# Designing a Nanobody Against a DUF5348 Domain: An Acidic Patch Beside an Exposed Aromatic Loop

The target is a bacterial DUF5348 domain-containing protein, and the binder is a nanobody, a single antibody domain that makes contact mainly through three loops, CDR1 to CDR3. The site poses a mixed chemical problem. One part is crowded with acidic side chains, which favor positive charge and hydrogen-bonding partners. Another is a loop with an exposed aromatic ring, which offers a greasy surface. Between them, tyrosines and further acids can accept either packing or polar contacts. A good binder must match each part without spoiling its neighbor.

The structures and the binding outcomes discussed here were all computed; however plausible, none was measured.

Target sequence: MQPLLQPLRIPAGWLVQYNNGLYEIDPNPELVPEADGWWIFKEDMLTLWHERHNRLLDVGWYPEGNLEEGHYGLVMYEGDFTGELLYEFKTRDRTVLVAEIERLLWEVSCT

Starting nanobody sequence: QVKLEESGGGSVQTGGSLRLTCAASGRTDIIRIMGWFRQAPGKEREFVSGITLREGLTGYADSVKGRFTISRDNAKNTVDLQMNSLKPEDTAIYYCAAKTTSYLRFVLETVDYWGQGTQVTVSS

The two are predicted to dock like this:
Amino acid sequence: MQPLLQPLRIPAGWLVQYNNGLYEIDPNPELVPEADGWWIFKEDMLTLWHERHNRLLDVGWYPEGNLEEGHYGLVMYEGDFTGELLYEFKTRDRTVLVAEIERLLWEVSCT
Amino acid sequence: QVKLEESGGGSVQTGGSLRLTCAASGRTDIIRIMGWFRQAPGKEREFVSGITLREGLTGYADSVKGRFTISRDNAKNTVDLQMNSLKPEDTAIYYCAAKTTSYLRFVLETVDYWGQGTQVTVSS
């Protein structure tokens, strides 16, 4: 059964620049088939850009495909991926990740 | 094992254009970011431009924005740097650089593979 995309509450001002899938499935190696880890838990899951404030938010799983030792990485840059790293957060917990994504998106939109 | 080979360097007059190409070979499937750094005599190696191979997102140093354009050809495993409106300050050895993860910044300390460099000289 193909997993569903993780719903996100994205406030106005943010544009999706790249979406390769942040799925609504937890990184539990006992529950995720071995053949699926590499495409569900990958680098480059989601990239959002806030045009007015020129902020780039990027989400991925690192190392790609490594469910036992990997983690979600949530980063925010000024401008683009070569700009100043403004924020970095790591977690293995999808619910914590989603809450932090939404908190950051809202925080930038209200600035 | 990744190998990077630069081409397209040379000499031009101020205001001229050059196009650099970096060809990746070997384990190209593990590369996530490619780009260019440069080093003028007596100076530290500095970032010029980068591109994410999956997303196609680009980044530029302030000193080259509007004049340089980076592009990729994933089928050929190449990245090009089109350099327009060249200035004497752009004179340097240009190095192709590759990073095997898209995680965190593309900076000198996070580069995994380097090319041998190609000379660009801009005369007045």

Numbering ran sequentially along each chain, not by an antibody scheme. On the target, the acidic region included Glu43, Asp44, Asp58 and Glu64, and the aromatic loop ran through Asp80, Phe81, Thr82 and Gly83. In the starting nanobody, Arg32 and Arg54 faced the acids, while CDR3, from Thr101 to Phe106, reached across Tyr62, Tyr77 and Glu88 to the loop. Each variant below was compared with the working design, meaning the best design so far.

1. The first variant combined two CDR2 mutations, R54N and G59Y. It was predicted to bind far more weakly, so the working design was unchanged. The binder's Arg54 had formed salt bridges with target Asp44 and Glu64 and a hydrogen bond to the backbone of Glu43; Gly59 had only grazed Asp80, Phe81 and Thr82. The variant's predicted placement was too uncertain to read any new contacts. Asparagine is neutral and cannot replace arginine's charge, which may have mattered, but the two mutations were not separated.

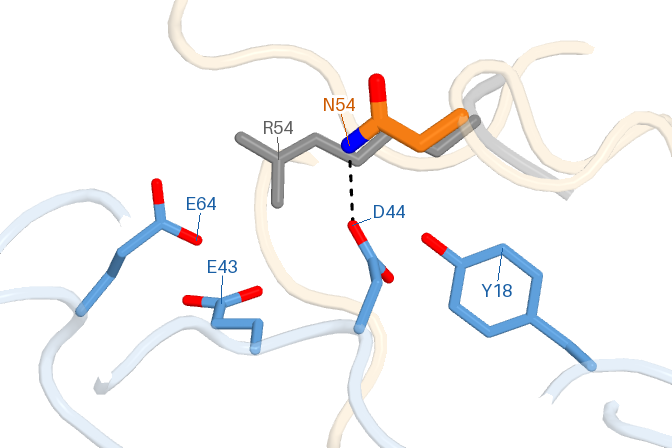
R54N, with the old side chain in gray, the new one in orange and target residues Tyr18, Glu43, Asp44 and Glu64 in blue. Throughout, dashed lines are the polar contacts of just the one model drawn; the text follows the consensus of the predictions, so the two can differ.

2. The next variant paired R54S in CDR2 with R105Y in CDR3. These changes were predicted to destabilize the complex severely, and the working design stayed as it was. Arg54 had the acidic contacts just described. The binder's Arg105 had packed on target Tyr77 and Leu85 and hydrogen-bonded to the backbone of Gly83. Again the modelled pose was too uncertain to show what replaced them. Both mutations removed a positive charge, a plausible liability on an acidic surface, though the blame cannot be divided.

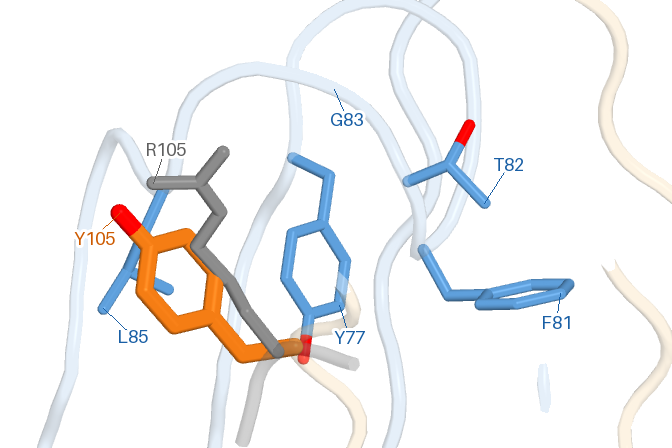
R105Y, shown with target residues Tyr77, Phe81, Thr82, Gly83 and Leu85.

3. S102T added a single methyl group in CDR3. The variant scored above the working design in predicted binding and replaced it. Ser102 had used its backbone to hydrogen-bond with target Glu43, and its side chain to reach Glu43 and Asp44. Thr102 kept both links to Glu43 but lost the one to Asp44. Elsewhere, the binder's Arg32 lost its salt bridge with Glu43, and Leu104 lost a backbone hydrogen bond to Tyr77. The listed contacts therefore do not explain the gain.

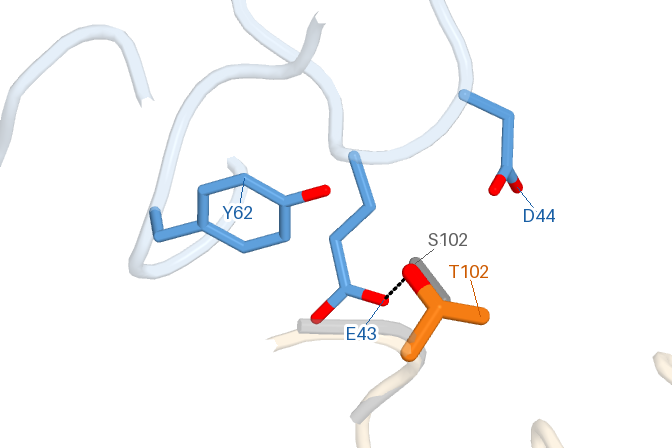
S102T, shown with target residues Glu43, Asp44 and Tyr62.

4. G50Y put a large aromatic side chain in CDR2, where there had been none. Predicted binding was stronger, and the mutation was carried forward. Gly50 had made only slight contact with target Phe81. Tyr50 packed against Asp80, Phe81 and Thr82 and hydrogen-bonded to the backbone of Phe81. Nearby, the binder's Phe106 gained a backbone-to-backbone hydrogen bond with Phe81, while Ile33 no longer packed there. A likely reason is that an aromatic ring with a polar hydroxyl suited this exposed loop better than a bare glycine.

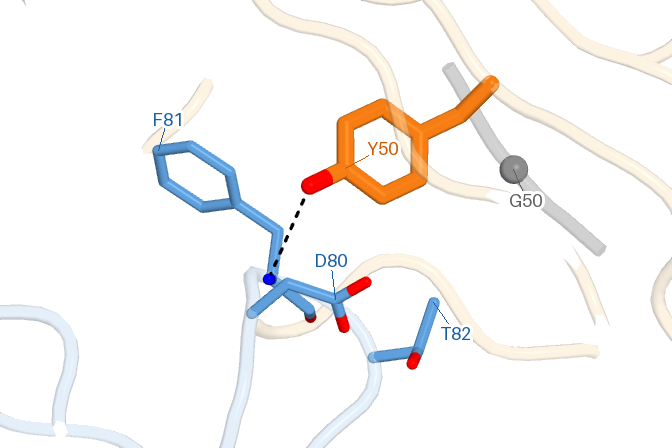
G50Y, shown with target residues Asp80, Phe81 and Thr82.

5. Two mutations came together here: R32K in CDR1 and E55K in CDR2. The pair was predicted to stabilize the complex, and both entered the working design. At position 32, lysine kept the salt bridge with target Glu64 and also packed on Glu43. At position 55, the original glutamate had packed on Tyr18 and Asp44 while sitting close to Asp58, a like charge. Lys55 kept the packing, formed salt bridges with Asp44 and Asp58, and hydrogen-bonded to Thr47. Turning repulsion into attraction is a reasonable explanation for the gain, but the pair was not tested apart.

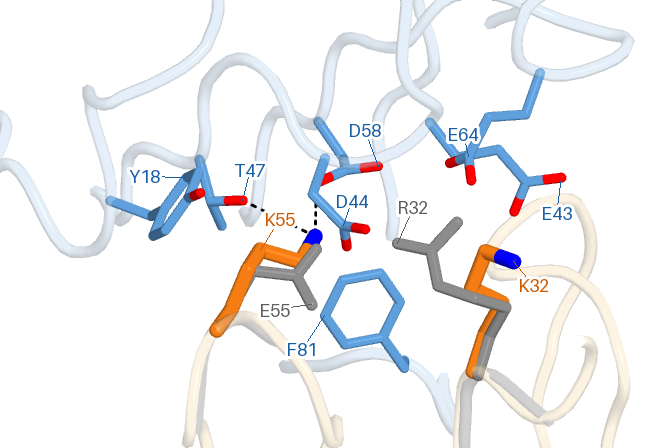
R32K and E55K, shown with target residues Tyr18, Glu43, Asp44, Thr47, Asp58, Glu64 and Phe81.

6. V107T exchanged a greasy side chain near the end of CDR3 for a polar one of similar size. Predicted binding was essentially unchanged, and the working design was kept. Val107 had touched target Thr82 only lightly, and Thr107 made no lasting contact. With so little contact to lose, a neutral result is unsurprising.

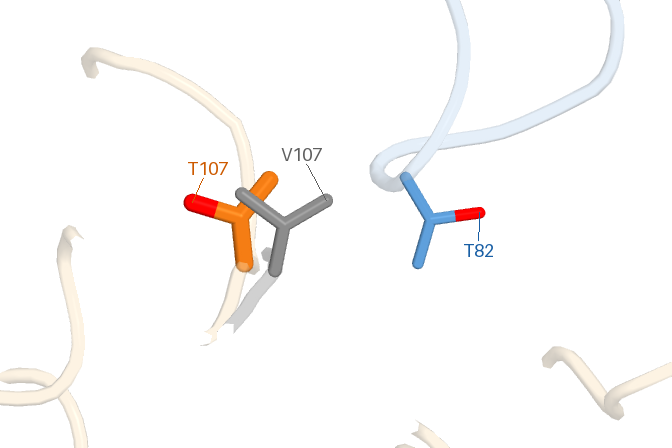
V107T, shown with target residue Thr82.

7. K55R swapped one positive side chain for another in CDR2. The variant was predicted to bind about as tightly as the working design, which was retained. Arg55 reproduced Lys55's contacts: packing on target Tyr18 and Asp44, salt bridges with Asp44 and Asp58, and a hydrogen bond to Thr47. The shared positive charge probably accounts for the equivalence.

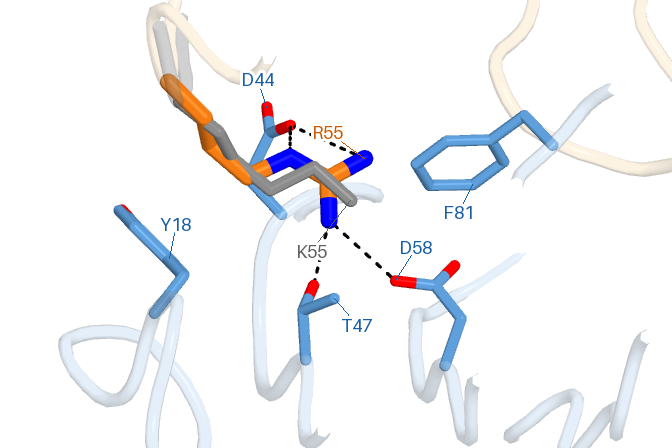
K55R, shown with target residues Tyr18, Asp44, Thr47, Asp58 and Phe81.

8. R54G removed an entire charged side chain from CDR2. Even so, the predicted binding was level with that of the working design, which did not change. Arg54 had packed on target Asp44 and formed salt bridges with Asp44 and Glu64; Gly54 only brushed Tyr18 and Asp44. The lost contacts would suggest a penalty, yet none was predicted. Perhaps the other positive side chains nearby made this one dispensable.

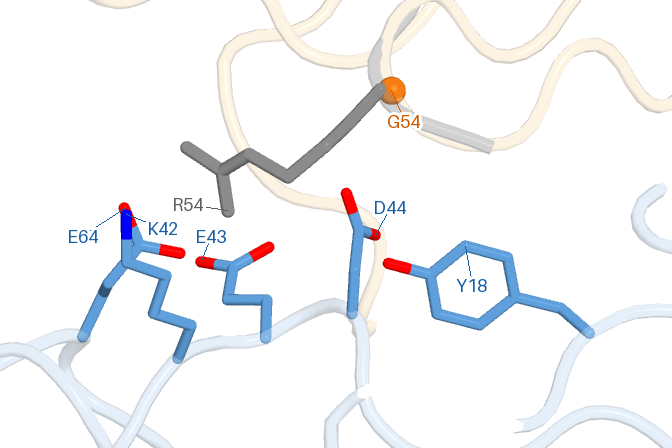
R54G, shown with target residues Tyr18, Lys42, Glu43, Asp44 and Glu64.

9. This variant joined T52P in CDR2 to Y103R in CDR3. It scored far below the working design in predicted binding and was not adopted. Thr52 had packed on target Phe81, whereas Pro52 made no lasting contact. Tyr103 had packed on Tyr62, Val75 and Glu88 and hydrogen-bonded to Glu88; Arg103 kept only the Tyr62 packing and gained a hydrogen bond to His71. Losing the aromatic ring's broad contact may have contributed, but so may the proline.

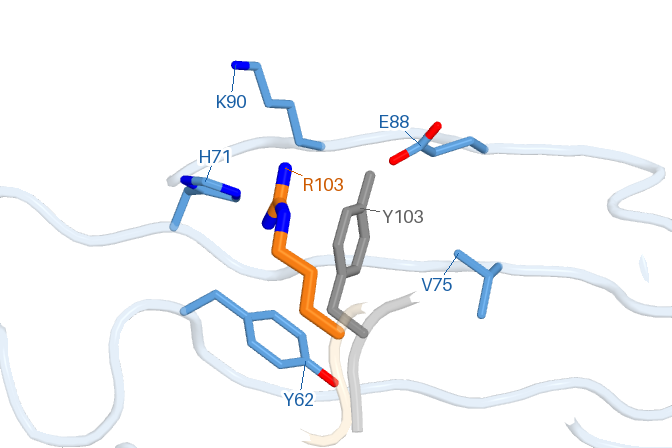
Y103R, shown with target residues Tyr62, His71, Val75, Glu88 and Lys90.

10. T102K placed a long, positive side chain in CDR3. It was predicted to destabilize the complex severely, leaving the working design in place. Thr102 had hydrogen-bonded to target Glu43 through both backbone and side chain, and to Tyr62. Lys102 kept the backbone bond, packed on Glu43, Asp44 and Phe81, and formed salt bridges with Asp44 and Asp58. On paper this looks like a gain, so the contacts do not explain the loss. It is a useful warning that more salt bridges need not mean better predicted binding.

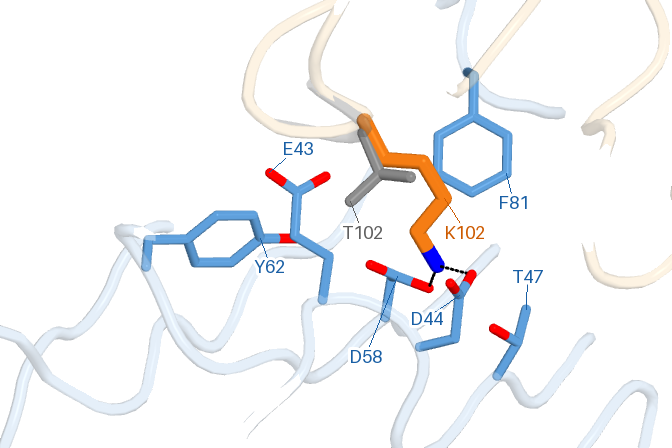
T102K, shown with target residues Glu43, Asp44, Thr47, Asp58, Tyr62 and Phe81.

11. T102R and Y103F altered two neighboring CDR3 positions at once. Predicted binding was weaker, and the working design stood. Arg102 kept the backbone bond to target Glu43, packed on Asp44 and Phe81, hydrogen-bonded to Thr47 and formed a salt bridge with Asp58. Meanwhile, the binder's Lys55 lost its own contacts with Thr47 and Asp58. Phe103 still packed on Tyr62 and Glu88 but, lacking a hydroxyl, lost the hydrogen bond to Glu88. One inference is that Arg102 merely took over partners already served by Lys55, though the effect of Y103F cannot be separated.

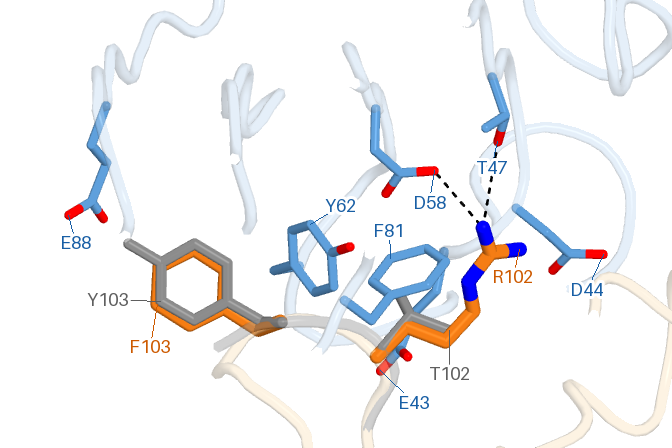
T102R and Y103F, shown with target residues Glu43, Asp44, Thr47, Asp58, Tyr62, Phe81 and Glu88.

12. Y50V replaced the CDR2 tyrosine with a smaller, purely greasy side chain. The variant was predicted to bind far more weakly, and the working design was kept. Tyr50 had packed on target Asp80, Phe81 and Thr82 and hydrogen-bonded to the backbone of Phe81. Val50 made only faint contact with Thr82. Valine has neither the aromatic ring nor the hydroxyl, which probably explains the drop.

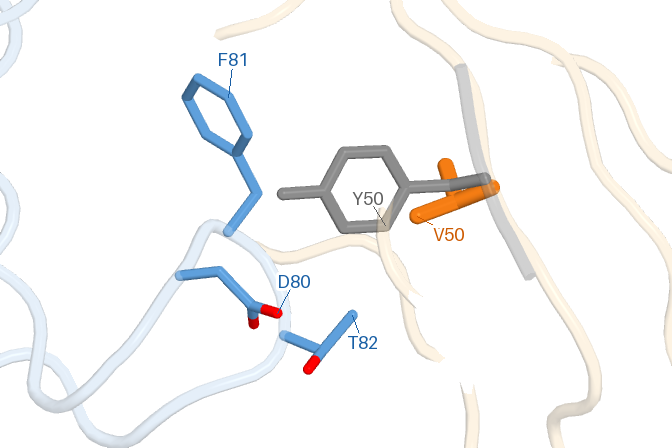
Y50V, shown with target residues Asp80, Phe81 and Thr82.

13. R54T put a short polar side chain at CDR2 position 54. No meaningful change in binding was predicted, so the working design remained. Arg54's salt bridges with target Asp44 and Glu64 disappeared, but Thr54 still packed on Asp44 and hydrogen-bonded to it. That smaller polar contact may have been enough, given that position 54 had also tolerated glycine.

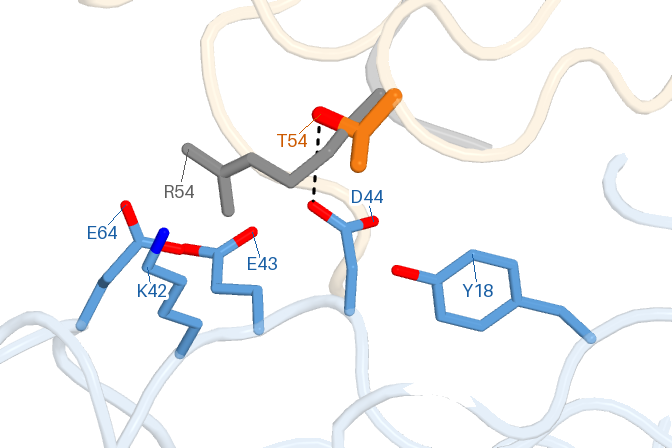
R54T, shown with target residues Tyr18, Lys42, Glu43, Asp44 and Glu64.

14. V107L enlarged the greasy side chain at the end of CDR3. In predicted binding it matched the working design, which was not replaced. Leu107 packed on target Thr82, where Val107 had made only light contact. The extra packing evidently counted for little in the prediction, perhaps because it involved a single small residue.

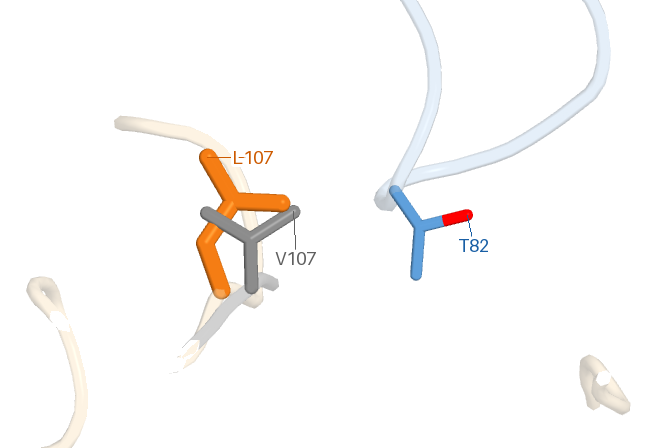
V107L, shown with target residue Thr82.

15. Y50Q in CDR2 and Y103S in CDR3 removed two tyrosines together. The predicted loss of binding was large, and the working design was unchanged. Gln50 made only weak contact with target Phe81 and Thr82. Ser103 still packed on Tyr62 but lost Val75 and Glu88, including the hydrogen bond to Glu88. The binder's Phe106 also lost its backbone bond with Phe81. Losing two aromatic rings is a plausible cause, with the share of each unknown.

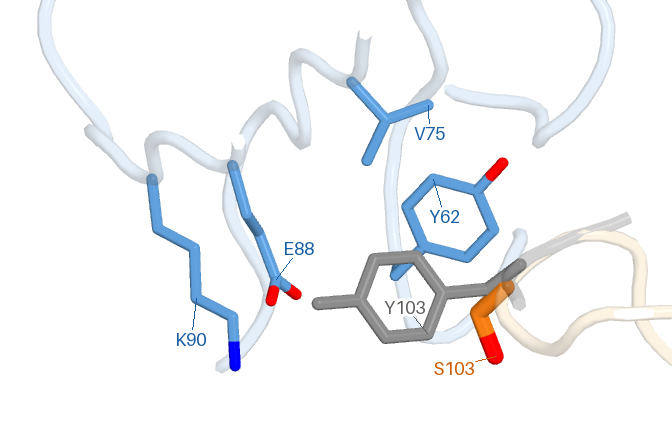
Y103S, shown with target residues Tyr62, Val75, Glu88 and Lys90.

16. Y103I and F106Y were introduced together in CDR3. The variant scored below the working design in predicted binding and was set aside. Ile103 kept its packing on target Tyr62 and gained a backbone hydrogen bond to Tyr77, but lost the contacts with Val75 and Glu88. Tyr106 preserved the backbone-to-backbone bond with Phe81. Isoleucine cannot replace tyrosine's polar link to Glu88, a likely part of the problem, although F106Y was not tested alone.

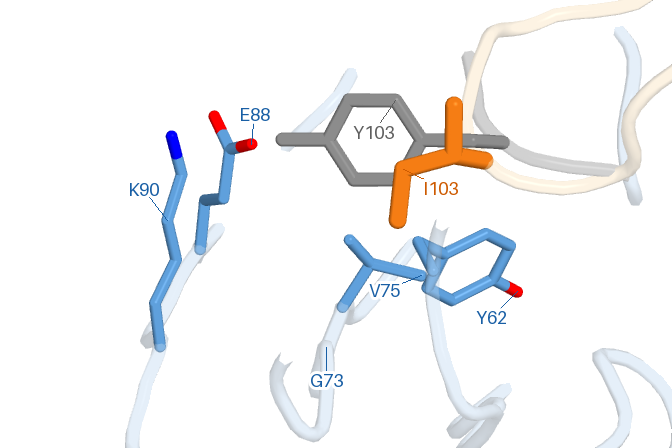
Y103I, shown with target residues Tyr62, Gly73, Val75, Glu88 and Lys90.

17. L104Y introduced a bulky aromatic side chain in CDR3. Predicted binding was about the same, and the working design was retained. Both Leu104 and Tyr104 contacted target Tyr77 through a backbone hydrogen bond. Because that bond does not depend on the side chain, the neutral result makes sense.

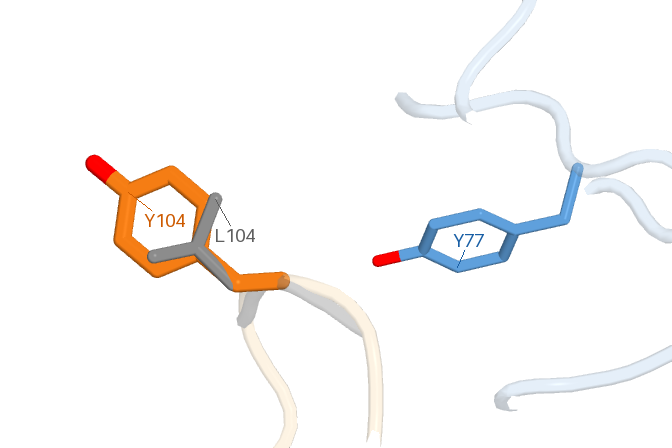
L104Y, shown with target residue Tyr77.

The overall best was therefore the working design reached with the fifth variant, carrying R32K, G50Y, E55K and S102T. Its predicted binding was far stronger than that of the starting nanobody.

Final nanobody sequence: QVKLEESGGGSVQTGGSLRLTCAASGRTDIIKIMGWFRQAPGKEREFVSYITLRKGLTGYADSVKGRFTISRDNAKNTVDLQMNSLKPEDTAIYYCAAKTTTYLRFVLETVDYWGQGTQVTVSS

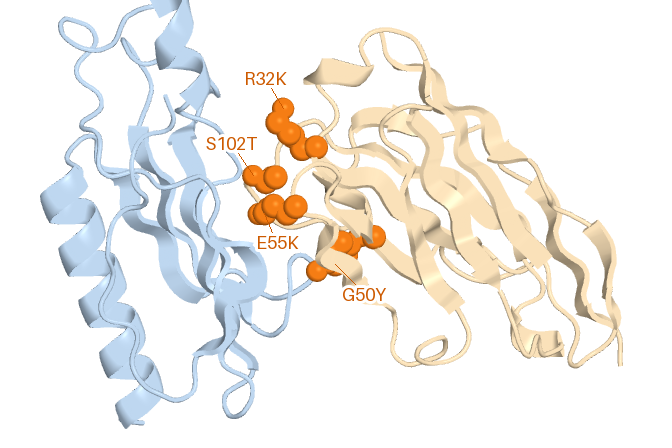
The whole final complex, with the target in pale blue, the binder in pale orange and the side chains that differ from the start as orange spheres.

What does this target want from a binder? At the aromatic loop, the predictions favor tyrosine at binder position 50, packed against Phe81 and its neighbors. Glycine and valine both fared worse there, and glutamine did so alongside another change. Facing Asp44 and Asp58, they favor a positive side chain at position 55; lysine and arginine served equally well, while the original glutamate lost out in a paired change.

At position 103, the predictions favor keeping tyrosine, which combines packing on Tyr62 with a hydrogen bond to Glu88. Every replacement came in a losing variant, but always with a second mutation, so this lesson is probable rather than proven. At position 102, they favor small, polar threonine over serine. Lysine there was strongly disfavored, and arginine appeared in a losing pair, so positive charge is best placed with care rather than added wherever acids are near.

Other positions look more forgiving. In the improved design, position 54 accepted glycine or threonine, position 107 accepted threonine or leucine, and position 104 accepted tyrosine. Arg105, which reaches the backbone of the loop, is prudent to keep, though its only replacement was tested alongside another mutation. Overall, the predictions favor an aromatic anchor on the loop and well-placed positive charge by the acids, and they caution against judging a mutation by its number of contacts alone.